Shaping a minibinder for a bacterial DUF721 protein

A lone tyrosine is the only aromatic residue at this site on a bacterial DUF721 domain-containing protein. Around it lies a mostly helical surface of leucines and other small nonpolar residues, dotted with charges. The binder is a helical protein of 90 residues that meets the site mainly through its first two helices.

Target sequence: MKLNQQLNLKEVLLAALKSKLNSSDYCALLLYEKWESICGKEISEKTKPKSLYKNVLTVSVENPVLIFELGFIKNEFITKINEFFSSEINGLHLDKTIKIKNIRFVNK

Starting binder sequence: NKKRDEILKIFDKIIDLLFKVLEKQGRPSAKFEVAPMLLEIVEAIQNNKDEEEIEKLVEKLIKKVFGDNVDEDDVKEVKDLIKEVKKIIQ

Predicted complex (target, then binder):
Amino acid sequence: MKLNQQLNLKEVLLAALKSKLNSSDYCALLLYEKWESICGKEISEKTKPKSLYKNVLTVSVENPVLIFELGFIKNEFITKINEFFSSEINGLHLDKTIKIKNIRFVNK
Amino acid sequence: NKKRDEILKIFDKIIDLLFKVLEKQGRPSAKFEVAPMLLEIVEAIQNNKDEEEIEKLVEKLIKKVFGDNVDEDDVKEVKDLIKEVKKIIQ
């Protein structure tokens, strides 16, 4: 089977970006790419990961009412995100274990 | 796999150009905003979206990175590199 028949441009772009970003930014980008699979369709349509700094993930949220609702399930989110990072599906063994300790929800 | 390596080199050039512009502007944190925009463009190319739709996404990227201080040579280079990716995968 010839693999050049269906080249995956996203995979190639992610490979290029991996060498140009620090590990926190690349991890945040992987979250962005897989966001729907982590948090489900309804939440992913109204939220986006923005940044990862000092193990705190900043997530933009479409409206303030949703921020309150997400606060009630924050620990479940943290668990799912950290399970994603420990999974072999992200294809990377980083120098250091990446684990978020908190999520900061912001409106925008 | 020759196509993969060729496209990877083009993406390296695009990323290096855009990230250098952001660094010169004192906006290195904008790299996180720009990377998803690049992903969106390559997905549109992968899915054979209309040329006009792809151009809209590219202009959005250009505006985000260059703002009001457009370097015409850099903008042309980015656009030409994106067109080259499209040619290779056809």

Every structure and binding change here comes from a computational model, and none is measured. Changes always refer to the binder, and each variant is compared with the parent sequence, the best design up to that point.

1. Problem: If R4Y+A35S goes into the binder, is the complex more or less stable? Solution: More stable, by prediction. In helix 1, R4 rests against target L7, and the tyrosine reaches target V12 as well. In helix 2, serine keeps the alanine's contacts with target L17 and L29. A ring plausibly suits the nonpolar patch better than a charged arginine, though neither change is tested alone. Both enter the parent sequence.

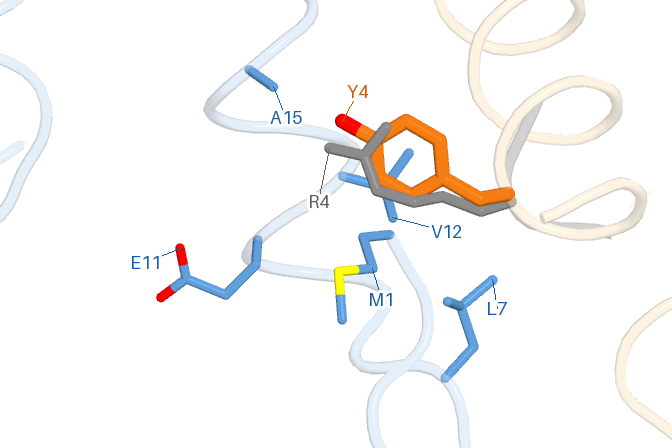
R4Y is shown near target L7 and V12, with the old side chain gray, the new one orange and target residues blue. Throughout, dashed lines are the polar contacts of just the one model drawn; the discussion ignores those that don't recur across predictions.

2. Problem: After D12Q+D16L+F19H, how well does this binder bind? Solution: Probably less well than before, the model predicts. Along helix 1, glutamine adds contact with target A16 and a hydrogen bond to target S19. However, leucine cannot keep the salt bridge from D16 to target K20, and histidine only grazes K20 and L21, where phenylalanine covers both along with L17. Either loss could contribute, and the parent sequence stays.

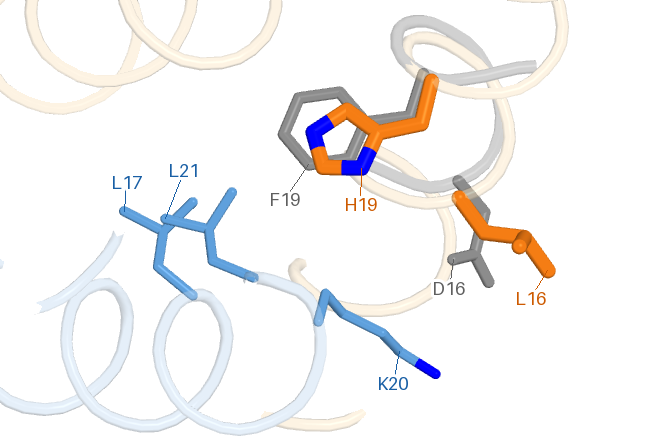
F19H and D16L are shown with target L17, K20 and L21.

3. Problem: Is binding gained or reduced with D12W+D16E+E43D? Solution: Reduced, in the prediction. Tryptophan lies against target A16 and K20 and hydrogen-bonds to S19, while E16 preserves the salt bridge to K20. In helix 2, the shorter D43 still touches target K10 but loses its salt bridge. The binder's F19 and F32 also slip off target L17 and L29, respectively. No single cause stands out, and the changes are dropped.

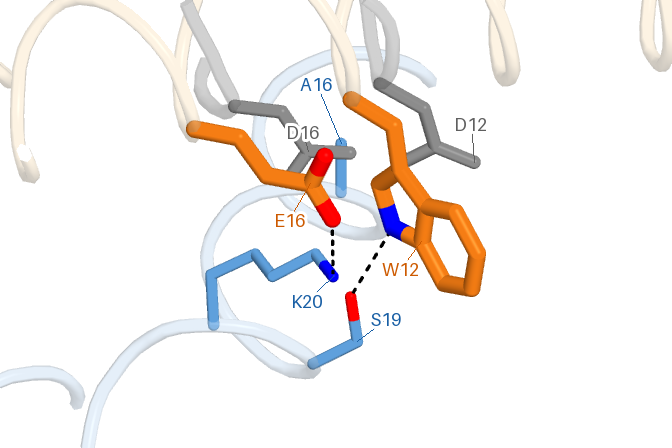
D12W and D16E are shown with target A16, S19 and K20.

4. Problem: Suppose someone swaps in V42A+Q46N. Is that an upgrade for binding? Solution: No, it is predicted to be more of a wash. In helix 2, alanine keeps the valine's contacts with target L9 and K10 but falls short of L13. Asparagine, like glutamine, hydrogen-bonds to the backbone of target L7 and L9, and a backbone hydrogen bond with target Q6 appears. These small shifts may offset each other. The parent sequence is unchanged.

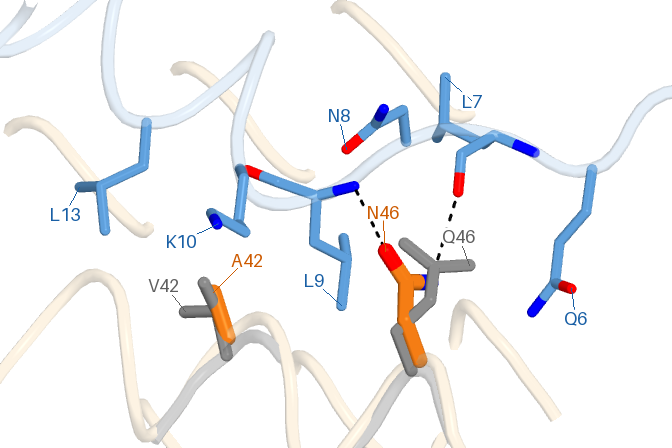
Q46N and V42A are shown with target Q6, L7, L9, K10 and L13.

5. Problem: Is the P36V+V42A+Q46N variant a stronger binder than the parent sequence? Solution: Yes, it is modelled as stronger. Positions 42 and 46 behave much as in variant 4, without the bond to target Q6, so the comparison points to P36V, at least in their company. Valine keeps the proline's contact with target Y32 and loses L29, which does not explain a gain. Restoring the backbone NH that proline lacks may let helix 2 settle better. All three changes carry forward.

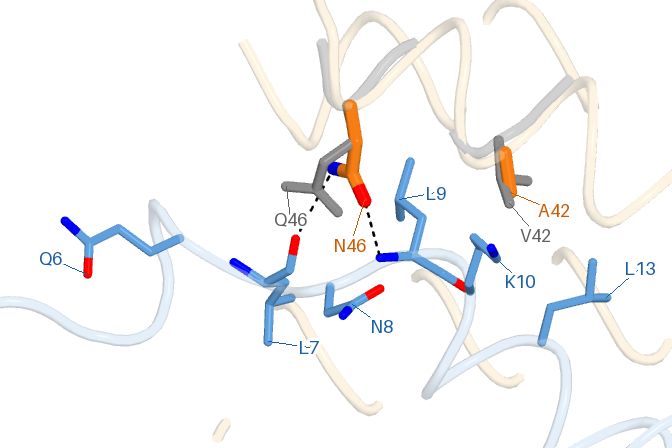
Q46N and V42A are shown beside the target stretch from Q6 to K10, along with L13.

6. Problem: Is binding to the target enhanced by the L38R+I89V variant? Solution: No, computed binding is essentially unaltered. Arginine in helix 2 meets target L13 as leucine does, perhaps using the nonpolar stem of its side chain. In helix 4, the smaller valine holds target L9 but lets go of L7. Both positions appear tolerant, and neither change is kept.

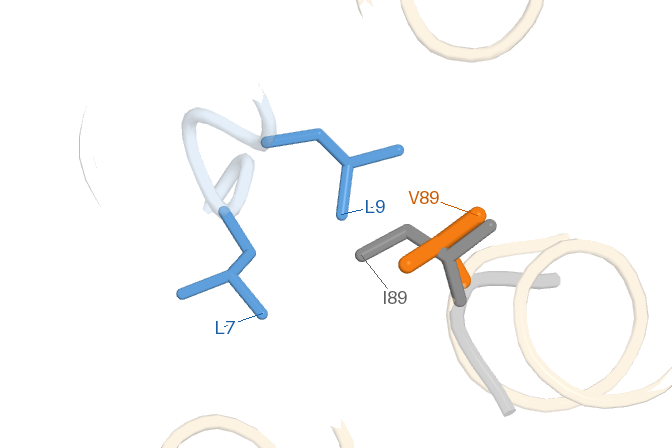
I89V is shown with target L7 and L9.

7. Problem: If N1D+L8V+F19H goes into the binder, is the complex more or less stable? Solution: About equally stable, according to the model. Position 1 makes no lasting contact either way. Valine merely brushes target V12, whereas L8 covers V12, A15 and A16, and histidine retains only K20 from the phenylalanine's partners. The contacts do not explain why these losses cost so little, but they suggest that F19H need not be the culprit in variant 2. The parent sequence stands.

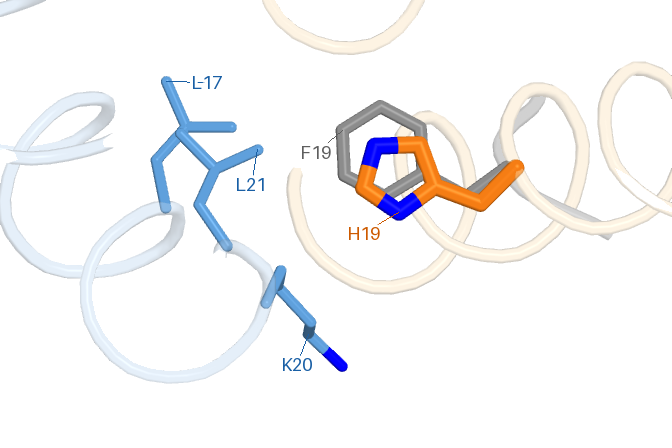
F19H is shown with target L17, K20 and L21.

8. Problem: After K3I+V36L+L39H, how well does this binder bind? Solution: Less well than before is the prediction. Position 3 hardly reaches the target with either side chain, and L36 meets target Y32 as valine does. L39, in helix 2, nestles among target K10, L13, L14, L29 and E33. Histidine keeps K10 and hydrogen-bonds to E33 but abandons the leucines. That lost nonpolar contact is the likeliest cause, although it is not isolated. The variant is set aside.

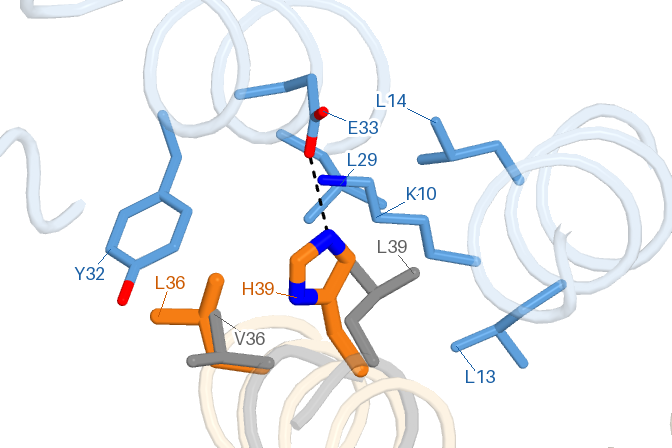
L39H and V36L are shown with target K10, L13, L14, L29, Y32 and E33.

9. Problem: Is binding gained or reduced with N1S+L8Y+I89A? Solution: Neither, as predicted binding is about unchanged. Serine at position 1 stays clear of the target, and tyrosine covers the same target V12, A15 and A16 as L8. Alanine at position 89 keeps target L9 and gives up L7. Extra bulk at position 8 finds no new partner, which may be why no gain appears. Nothing carries forward.

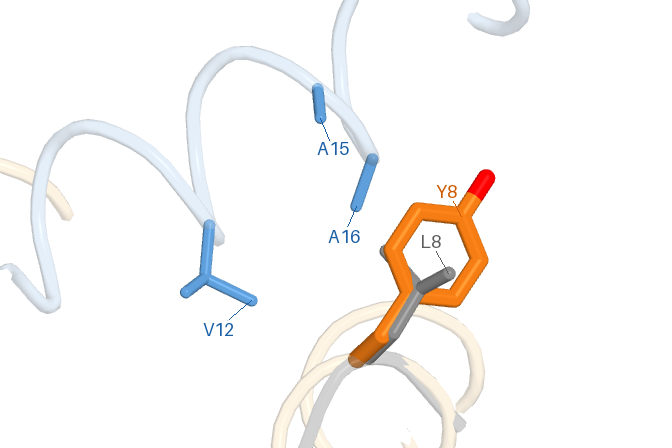
L8Y is shown with target V12, A15 and A16.

10. Problem: Suppose someone swaps in F32Y+A42W. Is that an upgrade for binding? Solution: No, the model calls it roughly even. The binder's new tyrosine keeps the phenylalanine's contacts with target A28, L29 and K50, adds D25 and hydrogen-bonds to the backbone of P49. Tryptophan stays on target L9 and trades K10 for L13. Meanwhile, binder Y4 and L8 lose target L7 and A15, respectively, perhaps cancelling any benefit. The parent sequence remains.

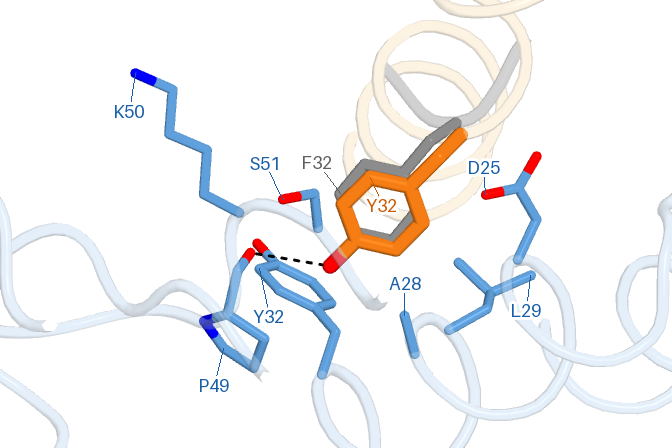
F32Y is shown with target D25, A28, L29, P49 and K50.

11. Problem: Is the L8M+N46S+V85I variant a stronger binder than the parent sequence? Solution: No, the two are predicted to be equivalent. Methionine takes over the leucine's contacts with target V12, A15 and A16, and isoleucine in helix 4 meets target L9 as valine does. The short serine loses the hydrogen bonds from N46 to the backbone of target L7 and L9, so those bonds seem dispensable here. The changes are not adopted.

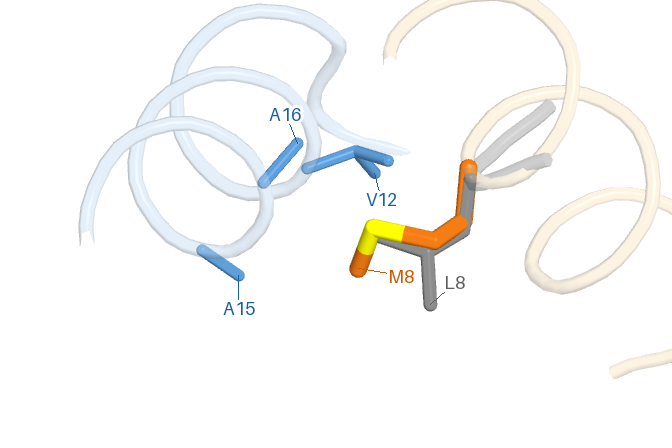
L8M is shown with target V12, A15 and A16.

12. Problem: Is binding to the target enhanced by the F11E+E43Y variant? Solution: No, it is expected to stay much the same. In helix 1, F11 spans target L9, V12 and L13, while glutamate touches only L13. Tyrosine lies against target K10 without the salt bridge that E43 makes. Binder D12 gains a salt bridge to target K20, but the contacts do not fully explain such tolerance. The parent sequence holds.

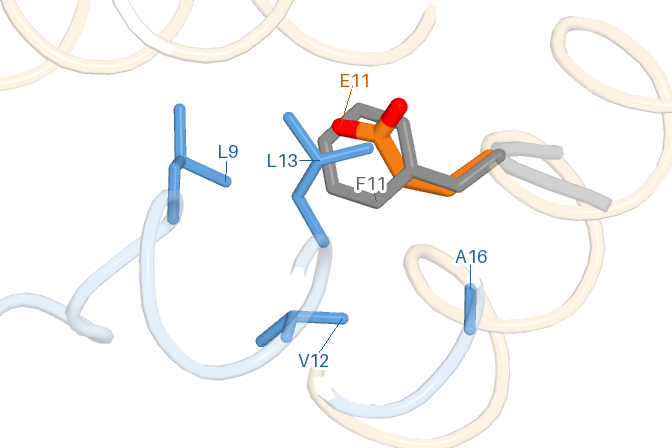
F11E is shown with target L9, V12, L13 and A16.

13. Problem: If I7T+F19W+L38I goes into the binder, is the complex more or less stable? Solution: About equally stable, as modelled. In helix 1, threonine keeps target V12 and exchanges L9 for L7. Tryptophan covers target L17 and L21 as phenylalanine does, and it hydrogen-bonds to the backbone of K20. I38 stays against target L13. Much the same surface remains covered, which fits the level outcome. None of the changes is retained.

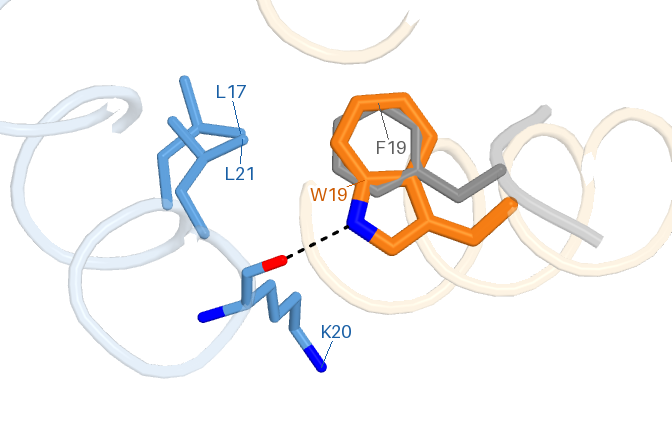
F19W is shown with target L17, K20 and L21.

14. Problem: After D12S+I15L+E43K, how well does this binder bind? Solution: Probably about as well as before, by computation. Position 12 only skims target A16 and K20 with either residue. In helix 1, leucine reproduces the isoleucine's contacts with target L13, A16, L17 and K20. Lysine at position 43 replaces the salt bridge to target K10 with one to target E33, so the charge reversal may be cushioned by having either partner within reach. The parent sequence continues.

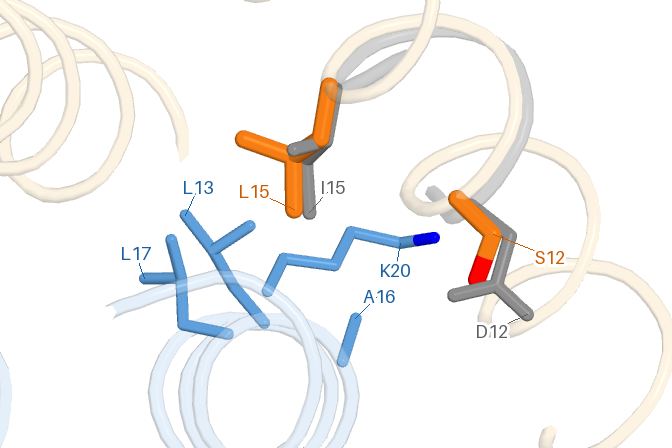
I15L and D12S are shown with target L13, A16, L17 and K20.

15. Problem: Is binding gained or reduced with F32L+L39K+A42Y? Solution: The model predicts it is reduced. Leucine at position 32 keeps target A28 and L29 but misses K50, and tyrosine at 42 keeps L9 but loses K10. Lysine at 39 touches only target E33, leaving K10, L13, L14 and L29 behind. As in variant 8, a polar residue at 39 is the main suspect, though the other changes may contribute. The variant is discarded.

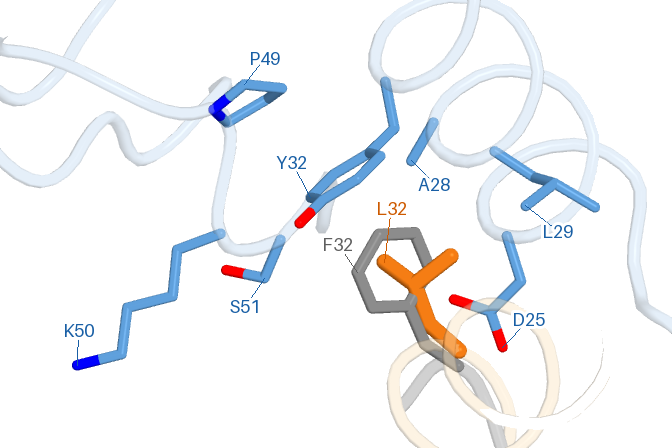
F32L is shown with target A28, L29 and K50.

16. Problem: Suppose someone swaps in F11E+I15Y+E43K. Is that an upgrade for binding? Solution: No, it is a predicted downgrade. E11 again touches only target L13, and K43 again pairs with target E33. Tyrosine at 15 keeps target L17 and K20 but loses L13 and A16, and binder I7 comes away from target L9 and V12. F11E and E43K each appear in a neutral variant, so suspicion falls on the bulky tyrosine, or on disturbing positions 11 and 15 together. The parent sequence is kept.

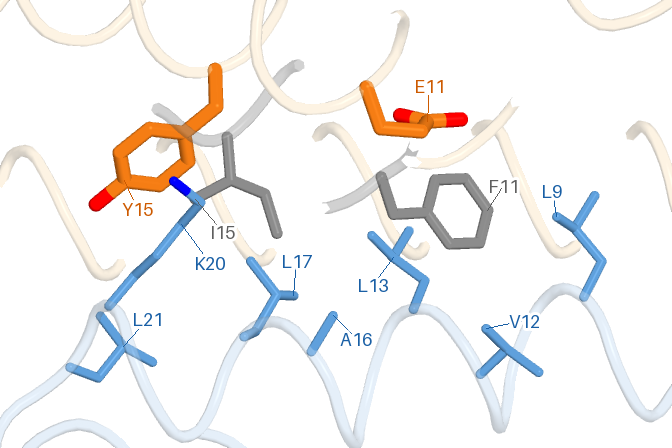
I15Y and F11E are shown with target L9, V12, L13, A16, L17 and K20.

The best design overall is variant 5, which carries R4Y+A35S+P36V+V42A+Q46N. Its interface is modelled with confidence, and it is predicted to bind better than the starting design.

Final binder sequence: NKKYDEILKIFDKIIDLLFKVLEKQGRPSAKFEVSVMLLEIAEAINNNKDEEEIEKLVEKLIKKVFGDNVDEDDVKEVKDLIKEVKKIIQ

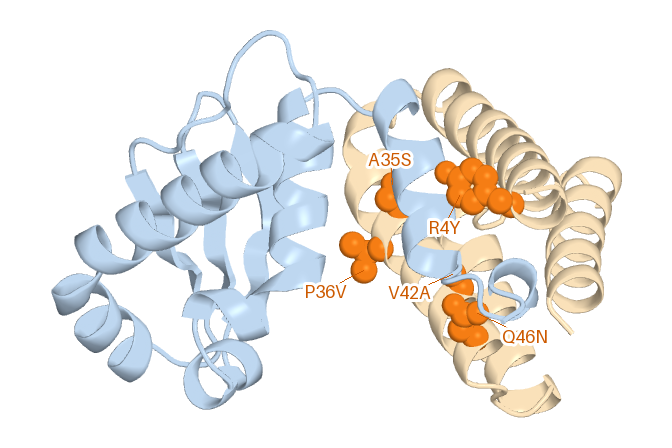
The whole final complex is shown with the target pale blue, the binder pale orange and the side chains that differ from the start as orange spheres.

For this target, the predictions favor nonpolar side chains that fit its leucine-rich face. The strongest evidence is for leucine at binder position 39, against target L13, L14 and L29, and isoleucine or leucine at 15, against target L13, A16 and L17. They also favor valine over proline at 36, beside target Y32, and tyrosine at 4 together with serine at 35.

Aromatic rings at binder positions 11, 19 and 32 extend the interface, although 11 and 19 can accept polar replacements. At the edge, binder D16 pairs with target K20, and E43 with target K10. Both variants that alter 12 and 16 together fare worse, so D16 is the cautious choice, while 43 accepts glutamate, lysine or tyrosine. Binder positions 8, 38, 42, 46 and 89 appear forgiving.

The predictions argue against histidine or lysine at 39, and against tyrosine at 15 alongside glutamate at 11. They give no reason to trade nonpolar contact in this core for an extra hydrogen bond.